How does a binder grip a surface where acidic side chains lie among hydrophobic ones and stretches of exposed backbone? Covering the nonpolar groups is favorable, but taking water away from a carboxylate or a peptide bond is costly unless a new partner replaces it. A site made mostly of loops on an SGNH/GDSL hydrolase family protein from Mucilaginibacter antarcticus poses this problem, here for a nanobody of 119 residues.

The target sequence is: MDPAPSVPIGVKETSTIVILGSSTAQGFGASSPDSSWAKKLEVFMNKKSKSNFVNLAYGGFTTYHVLPSGCTAPEKIQPDTARNITKALSYKPTLVIISLPNNDVANNYTNKEIVENFGKLTHILDSSKIQYIVFSTQPRDFTTLEQRRQITTLNDTLKAVYGYHFNDFLAALSDTDYFIKPEVAYGDAVHINNAGHTIIFNAISKHALLTNSCKCSVSN

The starting nanobody is: EVQLLESGGGLVQPGGSLRLSCAASGRIDSKYAVAWFRQAPGKERELVSEIAVSGRINYADSVKGRFTISRDNSKNTLYLQMNSLKPEDTAVYYCNATDADSPSGESYWGQGTLVTVSS

Backbone model:
């Protein structure tokens, strides 16, 4: 009779991973769905164990779009009840990935309000005992240095707040003066190409929360 | 609102040259990133060259040394000089302008101009 397998690996067969995000998480800038970081991650995770992916990302989304249903938000931006945190929880996820806030900066939201919105999301996830990963921002070719630098300042703040929940890739995509690196640029000043999606995939695929399982011991 | 119209395409022999123009109906000043893309039959649209918001010019490896992108702000026009043309350059060429500061990253595309490189 074999010893009991490690409980997290041998007992828990299916992960449900929900993605909240915007155009890059939706796959924009990749030449095909298979070249997007989200699809690459889905394929990667399913090679190891059954993983159910639910991608709720939608182009143009800010942190306000993914706030809980019924949450008060600026008049022009209301939570999207089909793609927000409330909908994400209905899937009973084992992990939520939050891939924002590039569009928040483009909408001239302050870092303070952006971080507060992240806090609303992660408070719900903590209260529900649901694991999460907060993604890095990505560069965008704003015409002003102030907005380009805001991307980096926001990234530093989120990294400090979220610690090992944070998946950082901003520097790998960024050039001098905070522009998008030419080799990862889709060509529209906003989005990254296949090489950029691969950089994001490489970062998330190595993240401790995805690779670090609770193993008691397989053969002990 | 910006409307883009490409012109200058046509049939040319290998080794020949063409100059593409992209006239804009609205102002496409330095706040716009501008680019040429191309799409060959049965292939995905690909970046040929761009002038980034920074002013830096980038070229796809396949066209470096042969193609030159430029803009004339007084004429509100983007250009692509294509020299030493090869059959592999046959495609519909598209002009693109993107307002980098737009919240949604709004991008404007022309209808395209056909370039055929054939003997």
């Amino acid at each position: 009779m074999d010893p009991a397998p490690s409980v997290p690996i041998g007992v828990k067969e299916t992960s449900t991973i929900v993605i909240l995000g915007s155009s890059t998480a939706q796959g924009f800038g990749a030449s095909s769905p298979d070249s997007s970081w989200a699809k690459k991650l889905e394929v990667f995770m399913n090679k190891k164990s059954k993983s159910n992916f639910v991608n709720l990302a939608y182009g143009g989304f800010t942190t306000y779009h993914v706030l809980p249903s019924g949450c008060t938000a600026p008049e022009k931006i209301q939570p999207d009840t089909a793609r927000n945190i409330t909908k994400a929880l209905s899937y009973k996820p084992t992990l939520v990935i939050i891939s924002l806030p590039n569009n928040d900066v483009a909408n001239n939201y302050t870092n303070k309000e952006i971080v507060e919105n992240f806090g609303k999301l992660t408070h719900i996830l903590d209260s529900s005992k649901i694991q999460y990963i907060v993604f890095s921002t990505q560069p965008r070719d704003f015409t002003t240095l102030e907005q380009r630098r805001q991307i980096t300042t926001l990234n530093d703040t989120l990294k400090a707040v979220y610690g090992y929940h944070f998946n950082d890739f901003l520097a790998a995509l960024s050039d001098t003066d905070y522009f998008i690196k030419p080799e990862v640029a889709y060509g529209d000043a906003v989005h990254i190409n296949n090489a950029g999606h691969t950089i994001i995939f490489n970062a998330i695929s190595k993240h401790a929360l995805l690779t670090n399982s609770c193993k008691c011991s397989v053969s002990n | 609102e910006v409307q883009l119209l490409e012109s200058g395409g046509g049939l040319v022999q290998p080794g020949g040259s063409l100059r593409l123009s992209c006239a804009a109906s609205g102002r496409i000043d330095s706040k716009y990133a501008v680019a040429w893309f191309r799409q060959a039959p049965g292939k995905e649209r690909e970046l040929v060259s761009e002038i980034a918001v920074s002013g830096r010019i980038n070229y796809a490896d396949s066209v470096k040394g042969r193609f030159t992108i430029s803009r004339d702000n007084s004429k509100n026009t983007l250009y692509l000089q294509m020299n030493s043309l090869k059959p592999e350059d046959t495609a519909v060429y598209y002009c693109n302008a993107t307002d980098a500061d737009s919240p949604s990253g709004e991008s404007y595309w022309g209808q395209g101009t056909l370039v055929t490189v054939s003997s």

All structures and outcomes described here are computed predictions, and none comes from an experiment. Residues are numbered sequentially along each chain, not by an antibody scheme. Every change is made in the nanobody, and each variant is compared with the parent sequence, meaning the best design so far.

The first variant combines V53A in CDR2 with P103F in CDR3. V53 rests against the target's D141, T143 and F179, while P103 lies on the target's N107, in a helix. The predicted effect is strongly negative. No reliable bound structure emerges, so the cause can only be guessed: alanine may give up useful packing, phenylalanine may be too large for its place, or both.

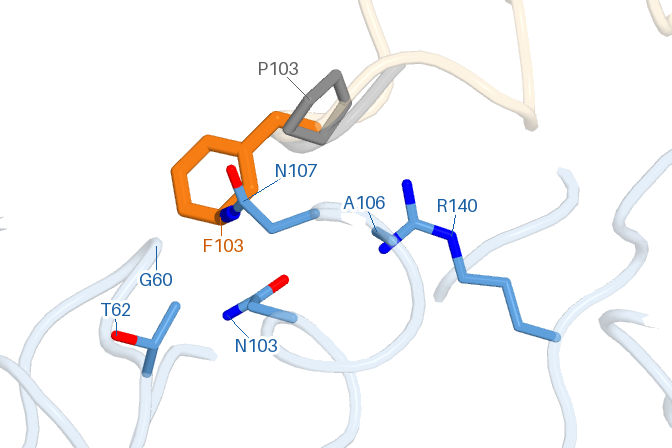
The P103F change beside target residues N103, A106, N107 and R140, with the old side chain in gray, the new one in orange and the target's residues in blue. These views use one predicted model apiece and draw its polar contacts as dashes; a bond that most other predictions lack is treated as absent in the text.

S54R and G105A are tried together. S54 touches the target's F179, and G105 in CDR3 only grazes the target's R140 and V190. The pair is predicted to diminish binding. The arginine keeps the F179 contact and forms a salt bridge with target D177, and the alanine meets V190, while packing on target D141 passes from the nanobody's V53 to its A100. These plausible-looking contacts do not explain the loss.

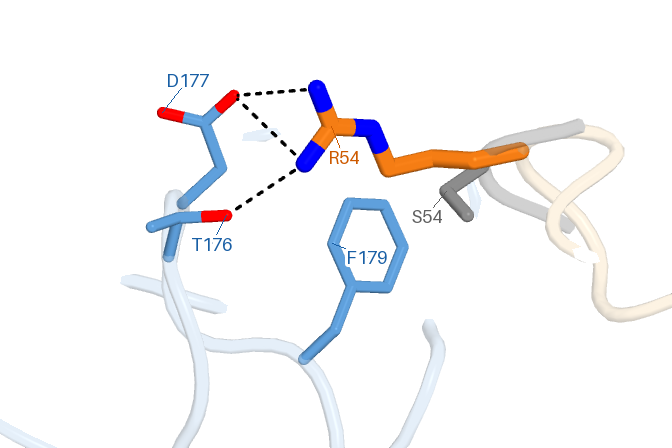
The S54R change with target residues T176, D177 and F179.

A52Y puts a large aromatic side chain in CDR2, where alanine scarcely reaches the target's D141. The predicted effect is negative. The tyrosine lies against target P182 but makes no hydrogen bond to the target, so in this setting its packing may not repay the cost of accommodating the ring and its hydroxyl.

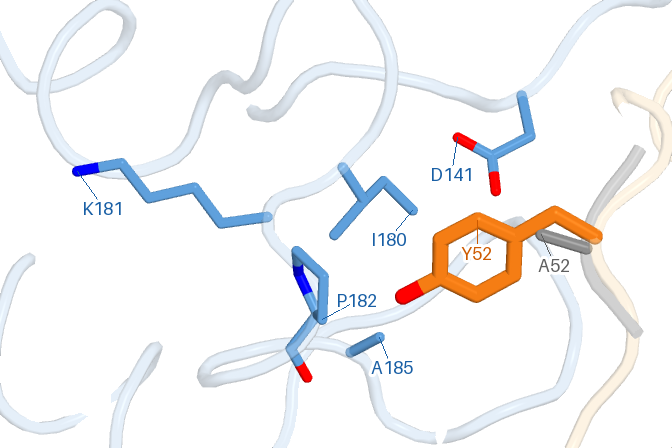
The A52Y change with target residues D141, I180, K181 and P182.

P103N exchanges the proline resting on target N107 for a polar amide. This change is predicted to diminish binding, even though the asparagine keeps the contact and adds a hydrogen bond to N107. A hydrogen bond that merely replaces one to water gains little, and the compact, nonpolar proline may simply fit better.

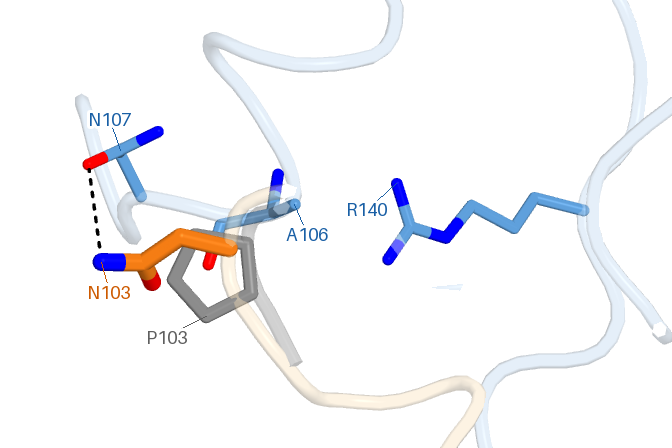
The P103N change with target residues A106, N107 and R140.

E50H replaces a CDR2 glutamate that lies just within reach of the target's A185 and G187. The predicted effect is positive, and the variant becomes the parent sequence. The histidine settles against G187, while the nanobody's F37 loses its contact there. Glycine leaves its backbone open to a flat ring, and removing a negative charge near an aspartate-rich surface may also help.

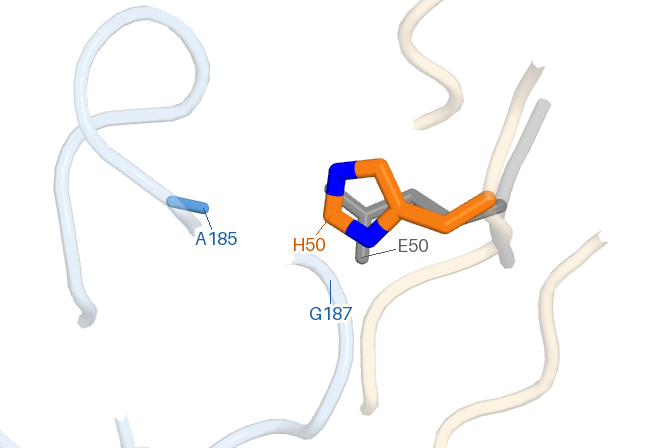
The E50H change with target residues A185 and G187.

With H50 in place, A52Y is combined with N58V. A52 still has only a marginal contact with target D141, and N58 leans on target P182. Together the changes are predicted to boost binding, and both are carried forward. The valine stays on P182, while the tyrosine now packs against the target's D141 and F179 and hydrogen-bonds to the backbone of its I180. Neighboring contacts shift too: among them, the nanobody's F37 regains target G187 and its V53 leaves D141.

Tyrosine alone is unfavorable in the starting design, so its value seems to depend on its surroundings. H50, V58 or both may let the ring take a better position, although the valine could also contribute in its own right.

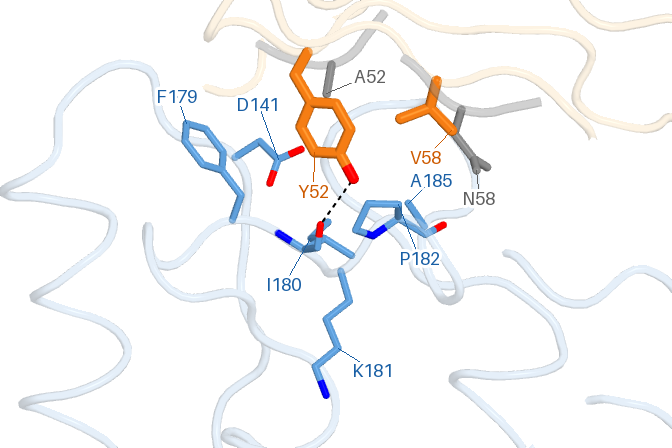
The A52Y and N58V changes with target residues D141, F179, I180 and P182.

Y52D swaps that tyrosine, with its contacts to target D141, F179 and I180, for a short acidic residue. The predicted effect is negative. The aspartate loses the ring's packing and hydrogen bond and sits close to the like charge of D141. The nanobody's V53 returns to D141 and its R56 takes up a bond to the I180 backbone, but these apparently cannot offset the lost contacts and likely repulsion.

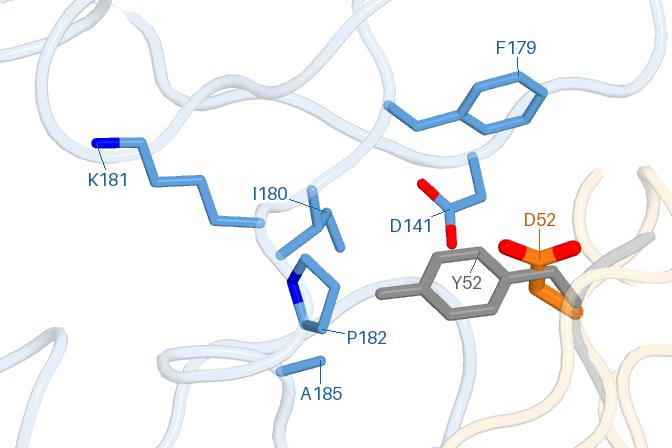
The Y52D change with target residues D141, F179, I180 and P182.

The next variant carries S54N, N96I and S102Q. In the parent sequence, S54 touches target F179, N96 in CDR3 brushes target G187 and D188, and S102 hydrogen-bonds through its backbone to target R140. The combination is predicted to boost binding, and all three changes join the parent sequence. N54 and Q102 keep the earlier contacts, I96 packs against D188, and the nanobody's F37 again leaves G187. The isoleucine's closer fit is a plausible source of the gain, but no variant separates it from the other two.

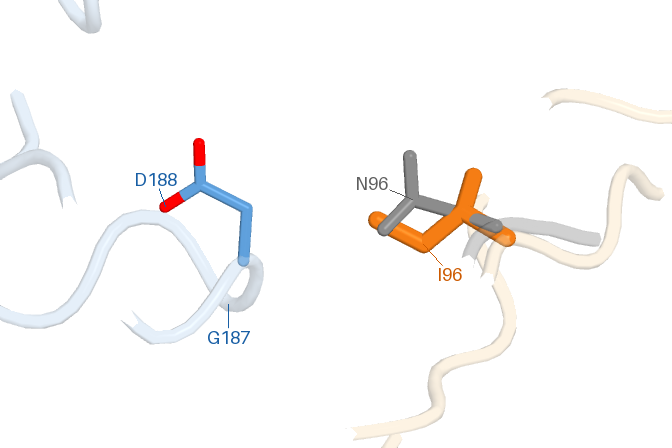
The N96I change with target residues G187 and D188.

R56F and V58L both alter CDR2. R56 forms a salt bridge with the target's D175, and both R56 and V58 lie against its P182. Here the predicted effect is negative. The leucine still reaches P182, but the phenylalanine finds no lasting partner on the target, and new contacts from the nanobody's F37 and H50 to target G187 do not compensate. Giving up the arginine's interactions without a replacement is a likely cost, though the larger leucine may share the blame.

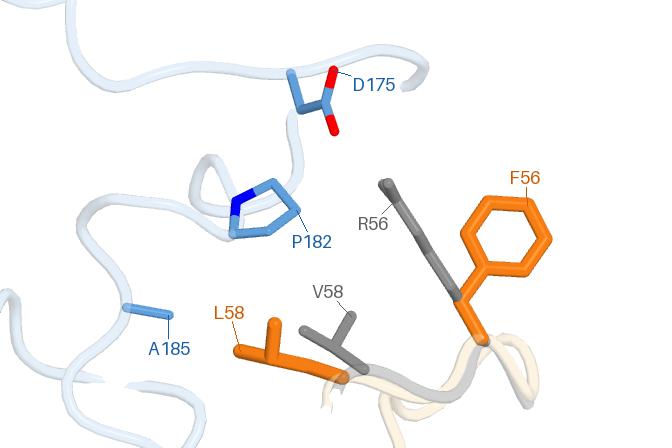
The R56F and V58L changes with target residues D175, P182 and A185.

P103L places a longer, branched side chain where proline now touches both A106 and N107 of the target. It is predicted to diminish binding sharply. The leucine meets the same residues, yet distant framework contacts rearrange: the nanobody's E44 moves from target S31 to target N194, and its L47 comes off target G187. This suggests that extra bulk against the helix shifts the whole nanobody.

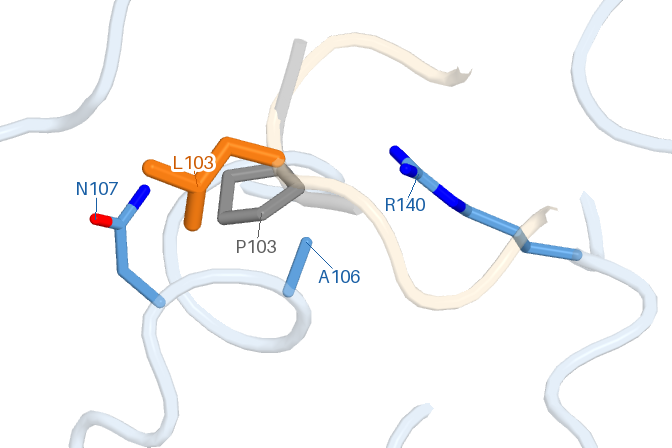
The P103L change with target residues A106, N107 and R140.

P103A puts a smaller residue at the same contact with target A106 and N107. The predicted effect is about neutral, and the parent sequence keeps its proline. Alanine preserves the packing and adds a hydrogen bond from its backbone to target R140. Set beside the asparagine and leucine variants, this suggests that small size matters more here than the rigidity of the proline ring.

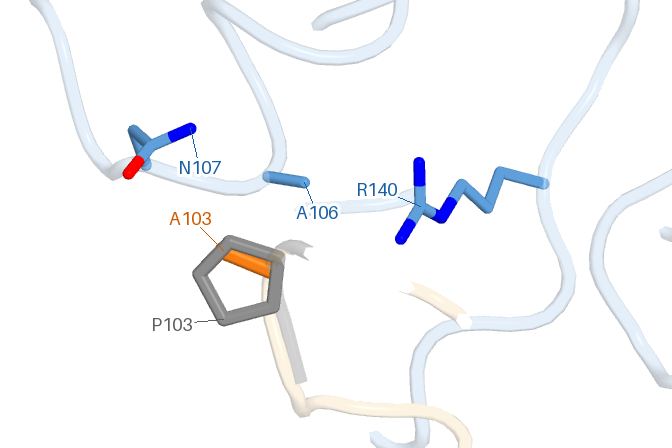
The P103A change with target residues A106, N107 and R140.

H50L is paired with G105L. H50 lies on target G187, whereas G105 only skims the target's R140, V190 and H191. These changes are predicted to diminish binding. L105 gains packing against target D188 and V190, but L50 has no stable contact, and the nanobody's E44, L47 and R56 each lose an interaction. Either the missing histidine or the added bulk at position 105 could be unsettling the interface.

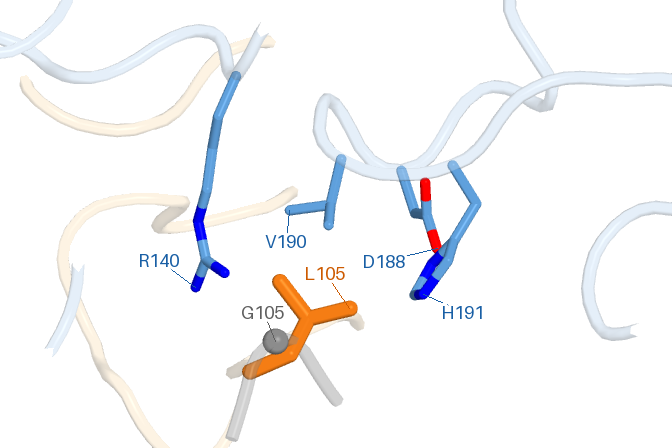
The G105L change with target residues R140, D188, V190 and H191.

R56W replaces the arginine that pairs with target D175 and rests on target P182. Predicted binding is essentially unchanged, so the arginine stays. The tryptophan gives up those contacts and lies against the target's T176 and F179 instead. The salt bridge thus appears replaceable when the new side chain finds packing of its own, which phenylalanine at this position does not.

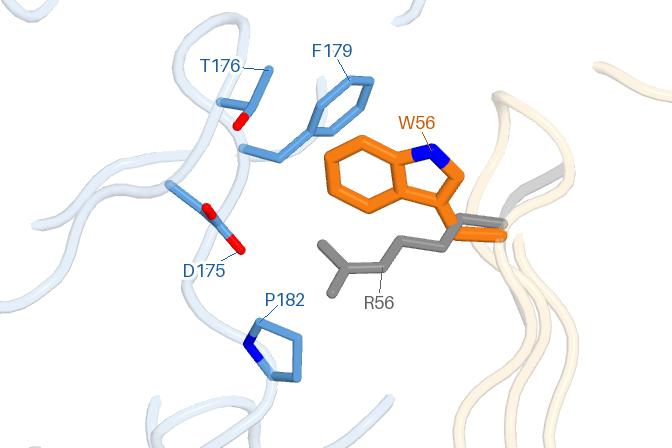
The R56W change with target residues D175, T176, F179 and P182.

T98Y and G105S both fall in CDR3. T98 sits against target D188 and hydrogen-bonds to its backbone, while G105 lies at the edge of contact with target R140, V190 and H191. The predicted effect is large and negative, and the variant has no dependable bound arrangement. Tyrosine probably cannot reproduce the short reach of the threonine hydroxyl, but serine may also disturb a loop shape that glycine allows.

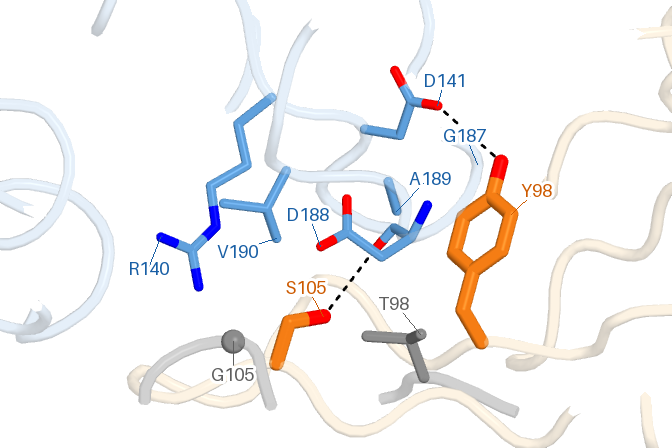
The T98Y and G105S changes with target residues R140, D141, D188 and V190.

Another variant joins N54M to P103L. N54 contacts the target's F179, and P103 its A106 and N107. The pair is predicted to diminish binding greatly, and the nanobody cannot be placed on the target with confidence. P103L is very unfavorable alone and could account for this, so little can be concluded about methionine at position 54.

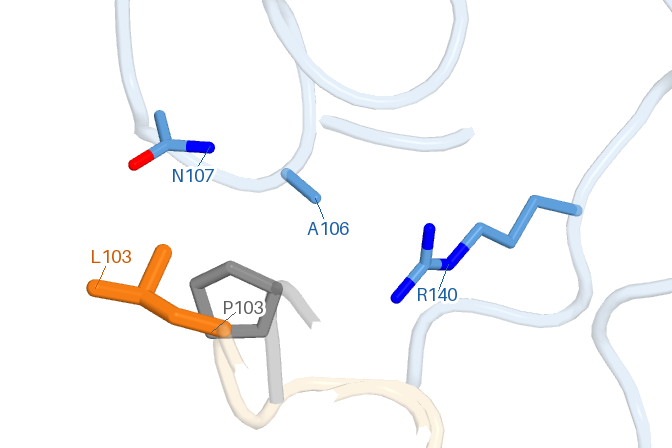
The P103L change, shown against target residues A106, N107 and R140.

Q102L and P103A alter adjacent residues. Q102 bonds through its backbone to target R140, and P103 rests on target A106 and N107. The predicted effect is negligible, and neither change is kept. Both new residues make backbone hydrogen bonds to R140, and the alanine retains the helix contacts. Serine, glutamine and leucine all support the same bond at position 102, which suggests that its main chain matters more than its side chain.

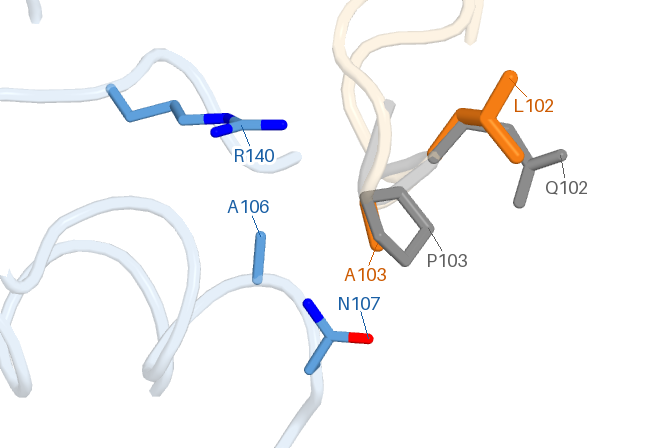
The Q102L and P103A changes with target residues A106, N107 and R140.

S107D changes a serine in the nanobody's CDR3 that makes only slight contact with the target's D188. The predicted effect is strongly negative. The aspartate presses against D188, bringing like charges together, and the nanobody's E44 and L47 lose their respective holds on target S31 and G187. Repulsion is the likely cause, so even a marginal position can matter once it carries a charge.

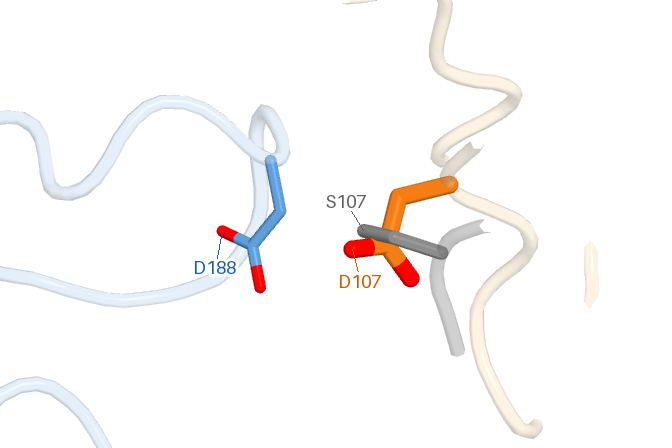
The S107D change with target residue D188.

P103A is also tried with S107G. The proline touches the target's A106 and N107, and the serine lies just beside its D188. This variant is predicted to diminish binding. The alanine behaves as before, while the glycine makes no persistent contact with the target. Since P103A alone is neutral, S107G is the probable cause, perhaps because glycine loosens the loop.

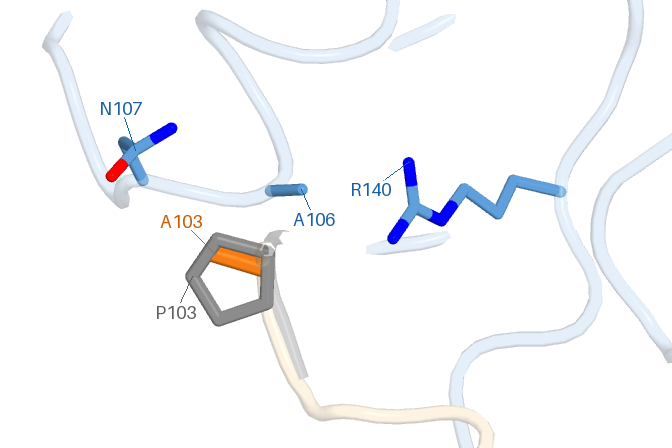
The P103A change, shown against target residues A106, N107 and R140.

The best design overall carries E50H, A52Y, S54N, N58V, N96I and S102Q. Its predicted binding is far better than that of the starting nanobody, and its interface is modelled with confidence.

Its sequence is: EVQLLESGGGLVQPGGSLRLSCAASGRIDSKYAVAWFRQAPGKERELVSHIYVNGRIVYADSVKGRFTISRDNSKNTLYLQMNSLKPEDTAVYYCIATDADQPSGESYWGQGTLVTVSS

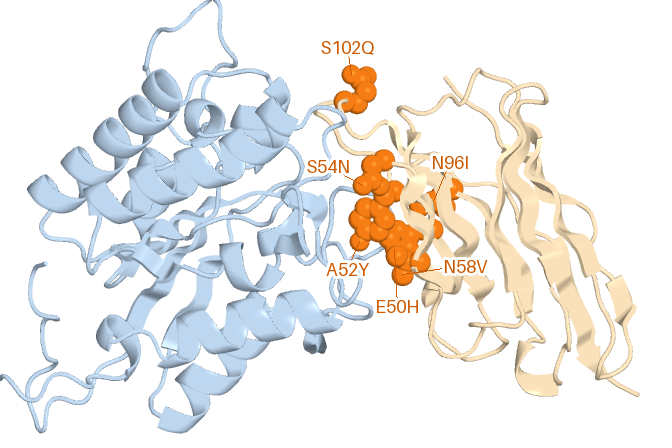
The whole final complex, with the target in pale blue, the nanobody in pale orange and the side chains that differ from the start as orange spheres.

The predictions favor a binder that covers this target's loops closely and pairs with their backbone. In CDR2, that means histidine at position 50 against target G187, and tyrosine at 52 spanning target D141 and F179 while bonding to the I180 backbone. The tyrosine is favored in company with H50 and with V58, which covers target P182. The nanobody's V53 and N54 complete the packing around F179. Position 56 appears to need a side chain that finds a partner, either arginine at target D175 or tryptophan at target T176 and F179.

In CDR3, the favored design has I96 and T98 against target D188, D101 hydrogen-bonded to target T143, and the backbone of position 102 bonded to target R140. Position 103 does best with a small nonpolar residue, proline or alanine. Framework residues F37, E44 and L47 extend the interface to the target's Y186, S31 and G187, respectively.

The predictions disfavor acidic side chains at nanobody positions 52 and 107, which face target aspartates, as well as bulk at 103 and probably glycine at 107. Keeping the nanobody's T98 and G105 is prudent, although they are changed only in combinations. On this surface, an added contact is worth pursuing mainly when it avoids like charges and leaves room for the rest of the interface to stay seated.